# An antibody Fv against an HxlR-type helix-turn-helix protein

A helical lysine, with leucines on one side and acidic residues on the other, marked the site on this target, an HTH hxlR-type domain-containing protein from Methanococcales.

Target sequence: MDLLKIISKKNNRLVLKLLSQYNKLYYSAIKKELGIYDKLLNNALDELVNVGLVKKEIENPKVRTSKVYYSLTGFGKKAVKLYDYAEQLEKELEEELEEKSLISINGSVGDNNIIANNIQNSKISFKK

Starting Fv: VH: QVQLQQSGPRLVRPSQTLSLTCAISGDSISRGSAYYSWIRQSPSRGLEWLGRTYYDRKWINDYAVSVKSRITVNPDTSRNQFTLQLNSVTPEDTALYYCARNGGAFGESRGIFLYWGQGTLVTVSS VL: QSALTQPASVSGSPGQSITISCTGTSSLVAGFKDVSWYQQHPDKAPKVLLYEVSKRPSGVSSRFSGSKSGNTASLTISGLQAEDQADYHCSSPYGSRRVVFGGGTKLTVL

Folding the sequences together gives this model.
């Protein structure tokens, strides 16, 4: 099992993020919010349930057509926190690139990449 | 059916704050997976995405680099609307301003700007 | 300079096919996975034609198609008609949290 591959699939991520906003959702509510075909939604939900990130519960098991609802497991909540960490890291990387594009050293910005100065304490180092 | 209706002043003086409102009908602004954006258009710059707000367990904002020091986009769930505030305007902020809605969570999109407001021409001059 | 470059204008005759290019010039443009295209007639808001490179919303003619290669996305309009005369804008994610538009392309139908 490759967990990073599983949680990186678009539909899997959308399901996990949606369920993180609610305690639980019926299948019809998930389909309405995401607007994807039943086959694609079922594939995502089945995979997420099978790996233990989402739990599936039948509202009334004595009724043949009983509604099904879905919620995050404890590990599902941790996977959403992993998305949050990834988003924060991307924000920090993009801010660093933005600051690097604004840095003017002796009026020169070009082929000399200033990678080292953006790693630690805003130090500036040059490579010739 | 989702519709976006804009309101706000058409003339703003330099150094003041530009404020626009976008009212949403046909859906709740609290609906998950939707992004609410401001986009402006001028002959010299074309379409320019300014920023957005969206709900992911809390309200989150993302702003264009060019305006991030001056912009605020706020949701107002009680009135089902969202606002643009752009501080310290100059004549270069003269543009046709649009609000727009798209869907998607975690940066994914399901039709990026499907719904647009009618546009508000804002002139910044003395 | 814009992170997305479009030709300023293109022209074609009725019945022809034309292609409008959109080229990414920044590493923050995410490889055109989520490129979208908008048509804008005078005095009207833009209308989405394509999203996710080549997907058409309901109600958009199959004459509009999209593709990408490397850092360039393309909008192709086949069977050009007079009503296709408009401005065309490409859009892409810029990094993970922002969006950018190209400068726009004016299409003239001769």
């Amino acid at each position: 099992m490759d967990l990073l591959k599983i949680i990186s699939k678009k539909n899997n991520r959308l399901v996990l993020k949606l369920l993180s906003q609610y305690n639980k959702l019926y299948y019809s509510a998930i389909k309405k919010e995401l607007g994807i075909y039943d086959k694609l939604l079922n594939n995502a939900l089945d995979e997420l349930v099978n790996v233990g990130l989402v739990k599936k519960e039948i509202e009334n098991p004595k009724v043949r057509t009983s509604k099904v609802y879905y919620s995050l497991t404890g590990f599902g909540k941790k996977a959403v926190k992993l998305y949050d960490y990834a988003e924060q890291l991307e924000k920090e990387l993009e801010e660093e690139l933005e600051e690097k594009s604004l840095i003017s050293i002796n009026g020169s910005v070009g082929d000399n990449n200033i990678i080292a100065n953006n790693i630690q304490n805003s130090k500036i180092s040059f490579k010739k | 059916q989702v519709q976006l209706q804009q309101s706000g002043p058409r003339l703003v003086r330099p150094s003041q704050t530009l404020s626009l409102t976008c009212a949403i009908s046909g859906d709740s602004i609290s609906r998950g997976s939707a992004y609410y954006s401001w986009i402006r258009q001028s002959p010299s710059r074309g379409l320019e995405w300014l920023g957005r707000t969206y709900y992911d367990r809390k309200w989150i904002n993302d702003y264009a680099v060019s305006v991030k020091s001056r912009i605020t986009v706020n949701p107002d769930t009680s009135r089902n609307q969202f606002t643009l505030q752009l501080n310290s305007v100059t004549p270069e902020d003269t543009a046709l301003y649009y609000c727009a809605r798209n869907g998607g969570a975690f940066g994914e999109s399901r039709g990026i700007f499907l719904y647009w407001g009618q546009g508000t021409l804002v002139t910044v001059s003395s | 300079q814009s992170a997305l470059t479009q030709p300023a204008s293109v022209s074609g005759s009725p019945g022809q096919s034309i292609t409008i290019s959109c080229t990414g010039t920044s590493s923050l443009v995410a490889g055109f996975k989520d490129v979208s295209w908008y048509q804008q007639h005078p005095d009207k808001a833009p209308k989405v034609l394509l999203y996710e490179v080549s997907k058409r919303p309901s109600g958009v003619s199959s004459r509009f198609s999209g593709s990408k290669s490397g850092n360039t996305a393309s909008l192709t309009i086949s069977g050009l008609q007079a009503e296709d005369q408009a401005d065309y804008h490409c859009s892409s994610p810029y990094g993970s949290r922002r969006v950018v538009f190209g400068g726009g392309t004016k299409l003239t139908v001769l």

All structures and binding outcomes here were computed, and none was measured experimentally. Numbering is sequential along each chain; H: and L: mark the antibody's heavy and light chains, and target residues have no prefix.

At the start, that lysine, Lys17, paired with H:Asp56 in CDR-H2 and lay against H:Phe106 in CDR-H3. CDR-L3 met the acid-rich stretch between Asp84 and Glu99. Each trial was compared with the best design so far, the reference.

## Trial 1

H:p.Ser33Phe replaced a CDR-H1 serine that grazed Glu33, and H:p.Ile60Lys a CDR-H2 isoleucine with no lasting contact. The pair was computed to be favorable and became the reference.

In a shifted pose, the phenylalanine rested on Gln21 and Tyr22, and the lysine formed a salt bridge with Asp84. Added packing, complementary charge or both may have helped.

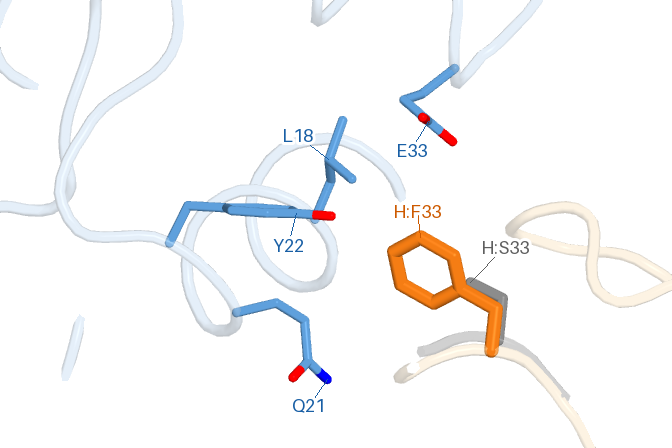
H:p.Ser33Phe near Gln21, Tyr22 and Glu33, with the old binder overlaid on the new pose (old side chain gray, new orange, target blue). Each close-up shows one of several predicted models, with close polar atoms joined by dashes; the text goes by what most predictions agree on, which may be fewer bonds.

## Trial 2

H:p.Asp56Tyr, H:p.Arg57Ile and L:p.Arg97Phe removed three charges. H:Asp56 had bonded to Lys17 and Gln21, H:Arg57 had met Ser20 and Asp84, and L:Arg97 had met Glu87 and Lys91. The set was computed to be neutral, so the reference stayed.

Tyrosine and isoleucine settled against Val80 and Asp84, and phenylalanine against Lys91 and Glu95. Packing apparently compensated for the lost salt bridges.

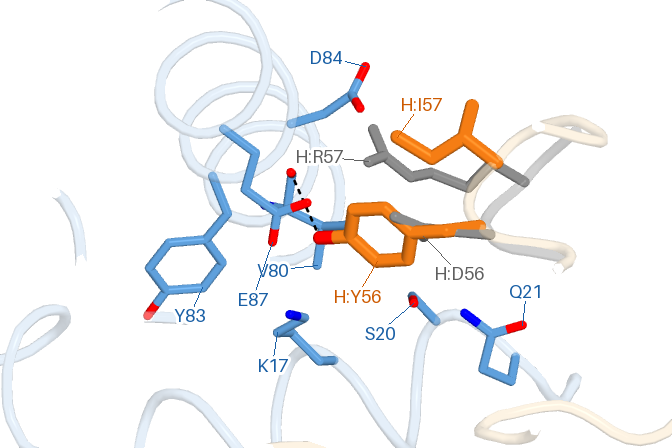
H:p.Arg57Ile and H:p.Asp56Tyr near Lys17, Val80 and Asp84, with the old binder overlaid on the new pose.

## Trial 3

H:p.Arg57Tyr removed a partner of Asp84, H:p.Phe106Tyr altered the ring lying on Leu14, Lys17, Leu18 and Leu34, and L:p.Tyr94Lys replaced a CDR-L3 ring against Glu98. This was computed to be strongly unfavorable.

No reliable pose emerged, so a penalty for placing a hydroxyl among leucines was only a conjecture.

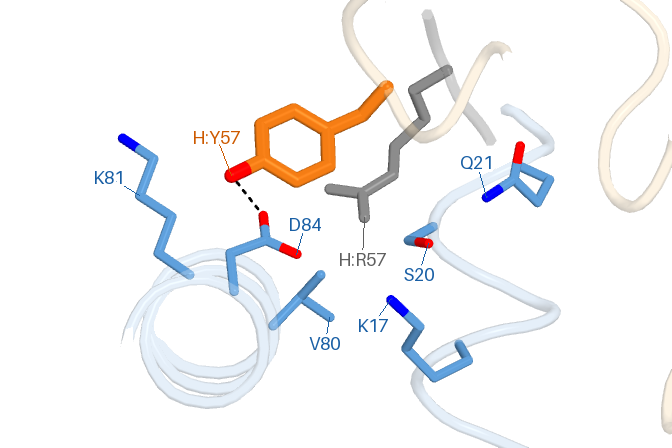
H:p.Arg57Tyr beside Lys17, Ser20 and Asp84.

## Trial 4

The light chain received L:p.Leu28Lys, L:p.Tyr94Asp and L:p.Ser96Asp. The leucine had brushed Glu94, the tyrosine had leaned on Glu98, and the serine had touched Glu90 and hydrogen-bonded to Glu94. Together they were computed to be highly unfavorable.

The Fv could not be placed with confidence. The glutamates plausibly repelled the new aspartates.

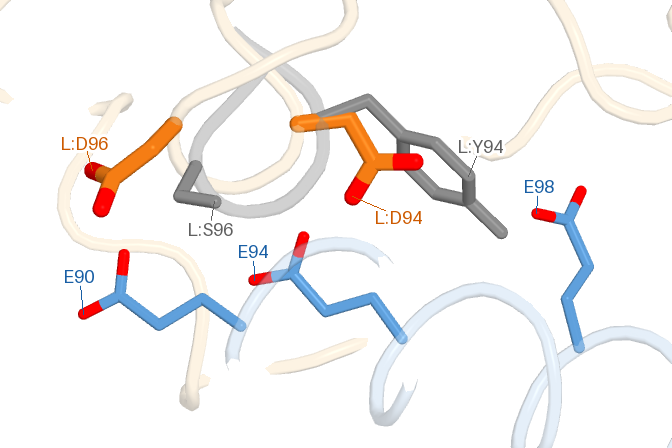
L:p.Ser96Asp and L:p.Tyr94Asp overlaid on the earlier pose, near Glu90, Glu94 and Glu98.

## Trial 5

H:p.Arg57Lys kept the charge facing Asp84, while H:p.Phe106Tyr added a hydroxyl at the leucine patch. These changes were computed to be unfavorable.

The lysine still reached Asp84, but the tyrosine retained only Leu34, and H:Lys60 lost its salt bridge. A more polar ring may have suited the patch poorly, though neither change was isolated.

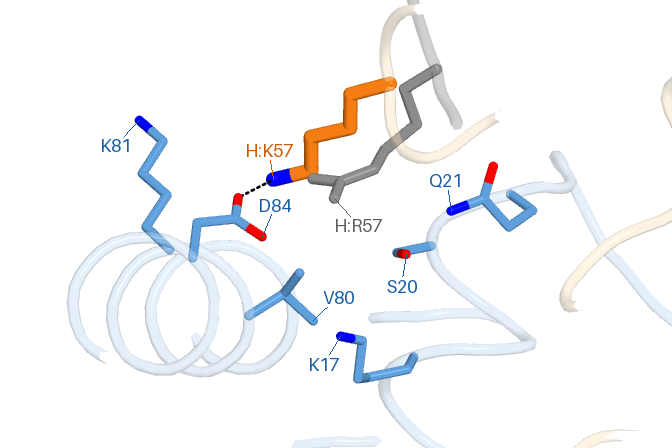
H:p.Arg57Lys with Ser20, Val80 and Asp84.

## Trial 6

H:p.Asp56Asn and H:p.Lys60Ile neutralized partners of Lys17 and Asp84, respectively. H:p.Gly104Thr and H:p.Glu108Asp altered CDR-H3 residues without persistent contacts. The combination was computed to be unfavorable.

The asparagine kept the Gln21 hydrogen bond, the threonine skimmed Glu33, and H:Asp108 paired with Arg13. That probably failed to offset the missing CDR-H2 salt bridges and the separation of H:Phe106 from Leu14.

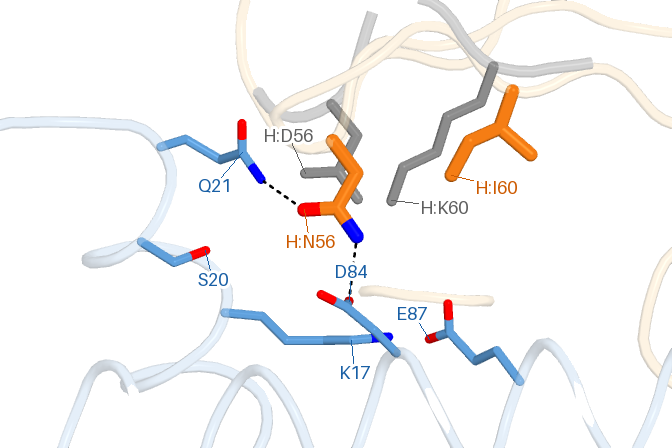
H:p.Asp56Asn and H:p.Lys60Ile near Lys17, Gln21 and Asp84.

## Trial 7

H:p.Asp56Asn, facing Lys17 and Gln21, was now joined by L:p.Ser96Asn, at the serine bonded to Glu94. The result was computed to be very unfavorable, with no dependable pose.

Since H:Asn56 had allowed a pose in trial 6, suspicion fell on the larger side chain at L:96, although the accompanying changes differed.

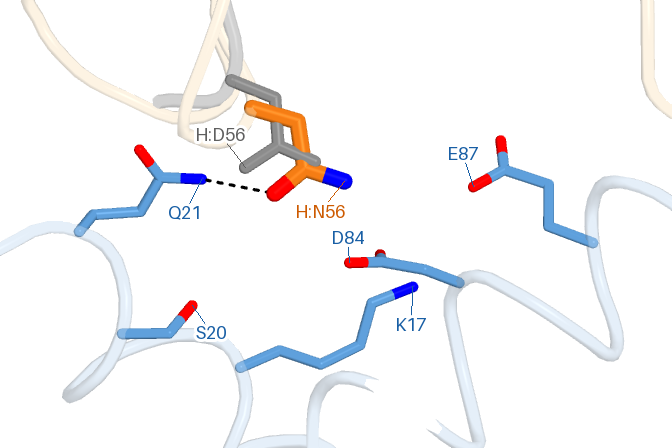
H:p.Asp56Asn beside Lys17 and Gln21.

## Trial 8

H:p.Asp56Glu lengthened the acid bonded to Lys17 and Gln21, and L:p.Tyr94His shrank the ring on Glu98. The variant was computed to be unfavorable.

The glutamate lost both partners and sat near the similarly charged Glu87, while the histidine made no stable contact. Preserving charge was apparently not enough when the reach changed.

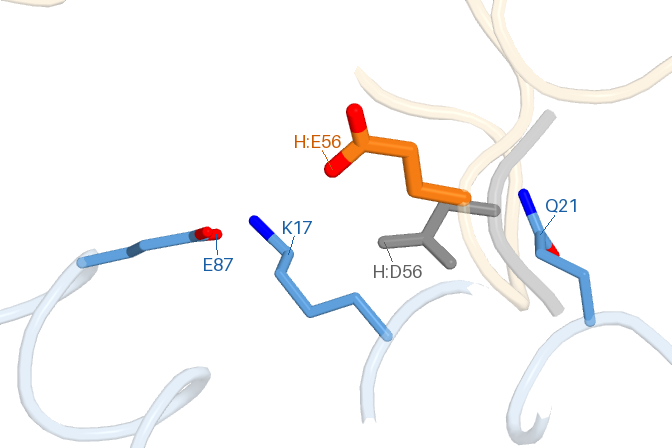
H:p.Asp56Glu among Lys17, Gln21 and Glu87.

## Trial 9

H:p.Gly32Val in CDR-H1 came with H:p.Gly103Pro, H:p.Ala105Glu and H:p.Glu108Ala in CDR-H3. None of the old residues had consistently touched the target. Computed to be favorable, all four changes entered the reference.

The valine packed against Gln21, and H:Glu105 formed salt bridges with Arg13 and Lys17. Proline and alanine stayed clear of the target. The new contacts may have helped, as may loop stiffening from replacing glycines.

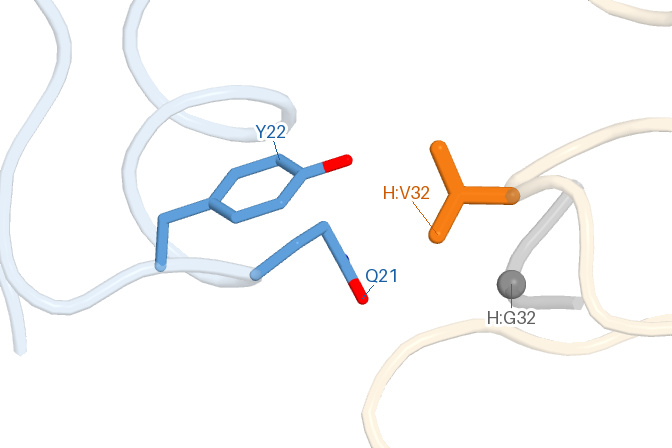
H:p.Gly32Val next to Gln21 and Tyr22.

## Trial 10

H:p.Phe33Trp enlarged a ring now resting on Lys17, L:p.Leu28His replaced a leucine against Glu94, and L:p.Arg97Glu reversed the charge paired with Glu87. The trio was computed to be strongly unfavorable.

Tryptophan found Leu18 and Gln21, histidine lost contact, and L:Glu97 lay near Glu87. Repulsion there was a likely contributor, since an uncharged replacement had been tolerated in trial 2.

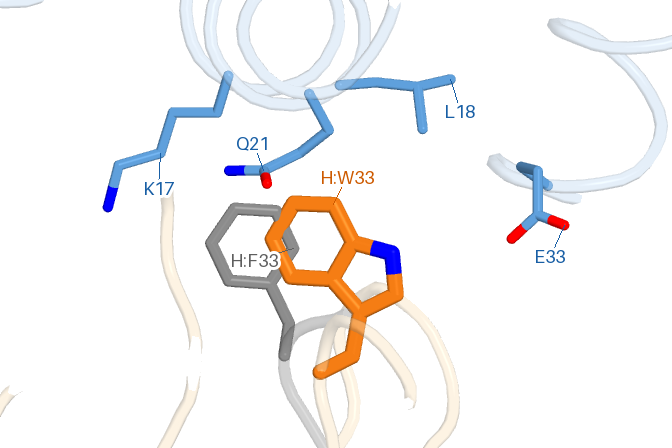
H:p.Phe33Trp with Lys17, Leu18 and Gln21.

## Trial 11

H:p.Arg57Trp and H:p.Lys60Ser removed the bases paired with Asp84, H:p.Asn61Thr altered a noncontacting neighbor, and H:p.Phe106Thr took the ring off the leucines. These changes were computed to be highly unfavorable.

No trustworthy pose remained to inspect. Losing charge pairing and hydrophobic cover together was presumably too costly.

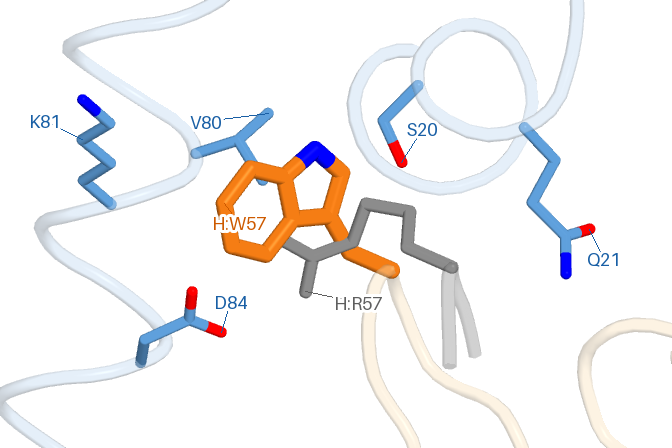
H:p.Arg57Trp near Ser20, Gln21 and Asp84.

## Trial 12

H:p.Tyr35Ala and H:p.Ile112Glu changed loop residues lacking regular target contacts, while L:p.Tyr94Arg replaced the ring on Glu98. This set was computed to be favorable and was carried forward as the reference.

The arginine preserved the packing on Glu98 and added a salt bridge. That offered the simplest explanation, but the pose shifted, and the heavy-chain changes, still out of contact, could have acted indirectly.

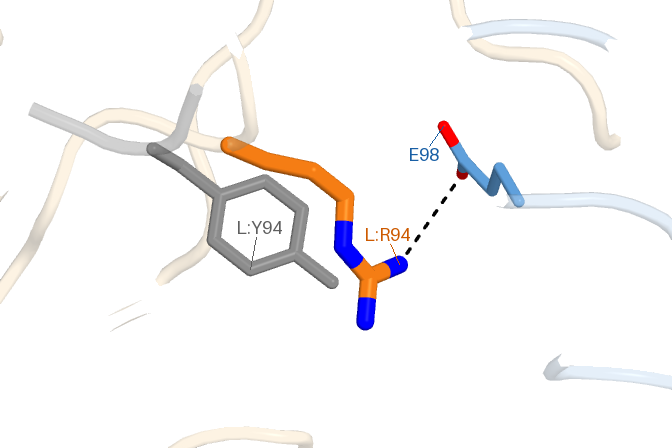
L:p.Tyr94Arg beside Glu98.

## Trial 13

H:p.Asn102Ser and H:p.Gly111Thr altered CDR-H3 positions with no settled target partner. Their effect was computed to be neutral, leaving the reference unchanged.

Neither new residue engaged the target, which probably explained the indifference.

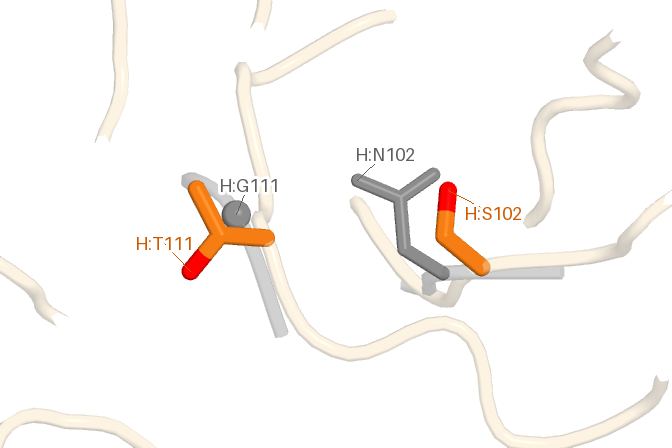
H:p.Asn102Ser and H:p.Gly111Thr, with no target residue near enough to draw.

## Trial 14

H:p.Tyr55Phe, at a ring grazing Gln21, accompanied L:p.Arg94Thr, L:p.Ser96Ile and L:p.Arg98Tyr. Those CDR-L3 residues had bonded to Glu98, Glu94 and Glu95, respectively. The outcome was computed to be unfavorable.

H:Phe55 still grazed Gln21, the threonine made only glancing contacts, and the isoleucine met Glu90. The tyrosine lay along the glutamates and hydrogen-bonded to Glu95. Here packing seemed a poor substitute for the salt bridges and the serine's hydrogen bonds.

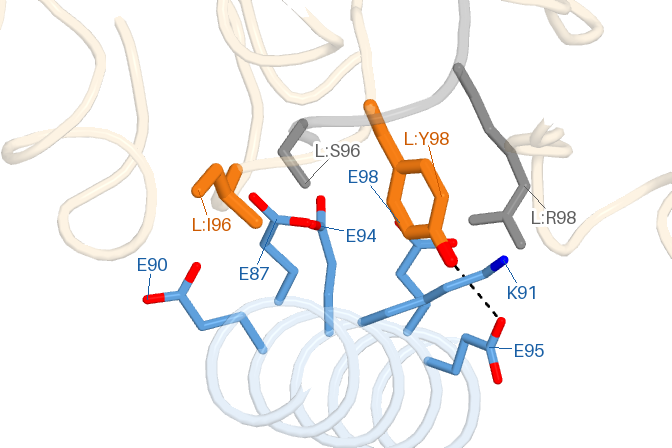
L:p.Arg98Tyr and L:p.Ser96Ile along Glu90, Glu94, Glu95 and Glu98.

## Trial 15

H:p.Arg57Thr shortened a residue contacting Ser20, Gln21, Val80 and Asp84, and H:p.Phe106Met replaced the ring on Leu14, Lys17, Leu18 and Gln21. The pair was computed to be very unfavorable.

Threonine touched Lys17 and Val80 and hydrogen-bonded to Asp84, but methionine found no lasting contact. The vacated leucine patch and lost salt bridge may both have mattered.

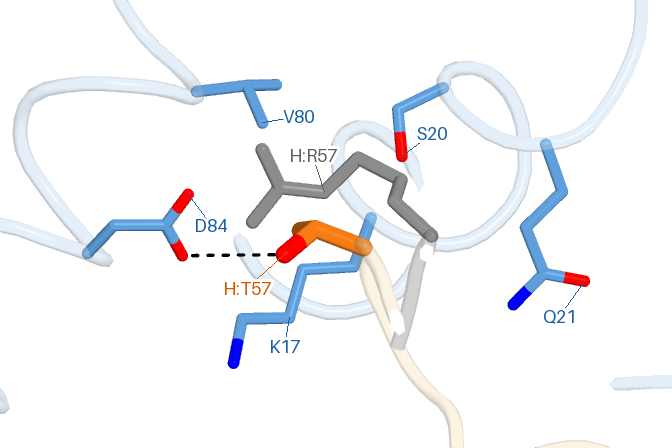
H:p.Arg57Thr among Lys17, Val80 and Asp84.

## Trial 16

H:p.Asp56Arg and H:p.Arg57Lys changed partners of Lys17 and Asp84. L:p.Ser27Asp replaced a noncontacting serine, and L:p.Ser96Ala the serine bonded to Glu94. The combination was computed to be strongly unfavorable.

The pose was too uncertain to interpret. A positive charge facing Lys17 and the missing L:Ser96 hydroxyl were plausible causes.

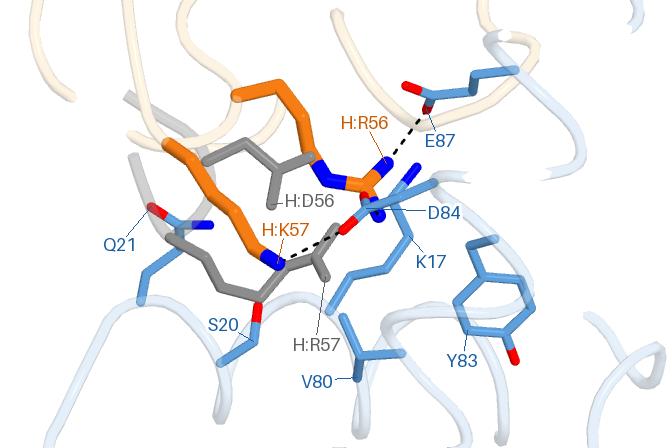
H:p.Asp56Arg and H:p.Arg57Lys near Lys17, Gln21 and Asp84.

## What the predictions favored

The best design came from trial 12. Relative to the start it was computed to be strongly favorable, with moderate confidence in its predicted interface.

Final Fv, combining trials 1, 9 and 12: VH: QVQLQQSGPRLVRPSQTLSLTCAISGDSISRVFAAYSWIRQSPSRGLEWLGRTYYDRKWKNDYAVSVKSRITVNPDTSRNQFTLQLNSVTPEDTALYYCARNPGEFGASRGEFLYWGQGTLVTVSS VL: QSALTQPASVSGSPGQSITISCTGTSSLVAGFKDVSWYQQHPDKAPKVLLYEVSKRPSGVSSRFSGSKSGNTASLTISGLQAEDQADYHCSSPRGSRRVVFGGGTKLTVL

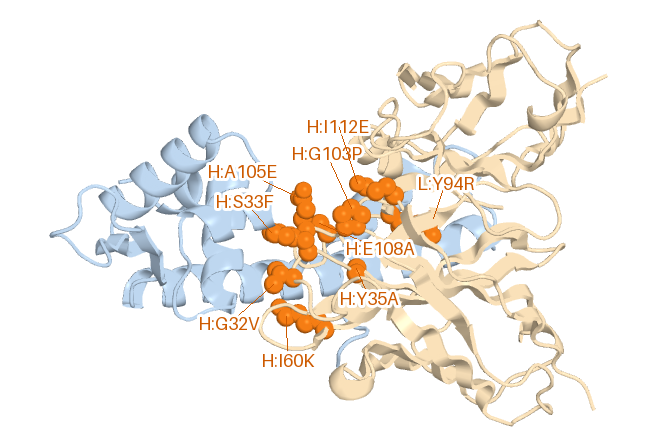
The final complex, with the target pale blue, the binder pale orange and side chains differing from the start as orange spheres.

The predictions favored positive side chains along the acidic stretch: H:Arg57 and H:Lys60 at Asp84, L:Arg97 near Glu87 and Glu90, L:Arg98 and framework H:Lys68 at Glu95, and L:Arg94 at Glu98. Among these, the small, hydrogen-bonding L:Ser96 suited Glu94. Around Lys17, they favored a short acid at H:56, another acid at H:105 (finally paired with Lys10), and nonpolar packing from H:Val32, H:Phe33 and H:Phe106.

Because changes always came in groups, these preferences remained inferences. Packing residues could stand in at H:56, H:57 and L:97 together, though without gain. Every variant replacing L:Ser96 or H:Phe106 fared worse, although the latter always changed alongside H:Arg57. The predictions therefore favored keeping that serine and that ring, and avoiding acids in CDR-L3 or a longer charged side chain at H:56.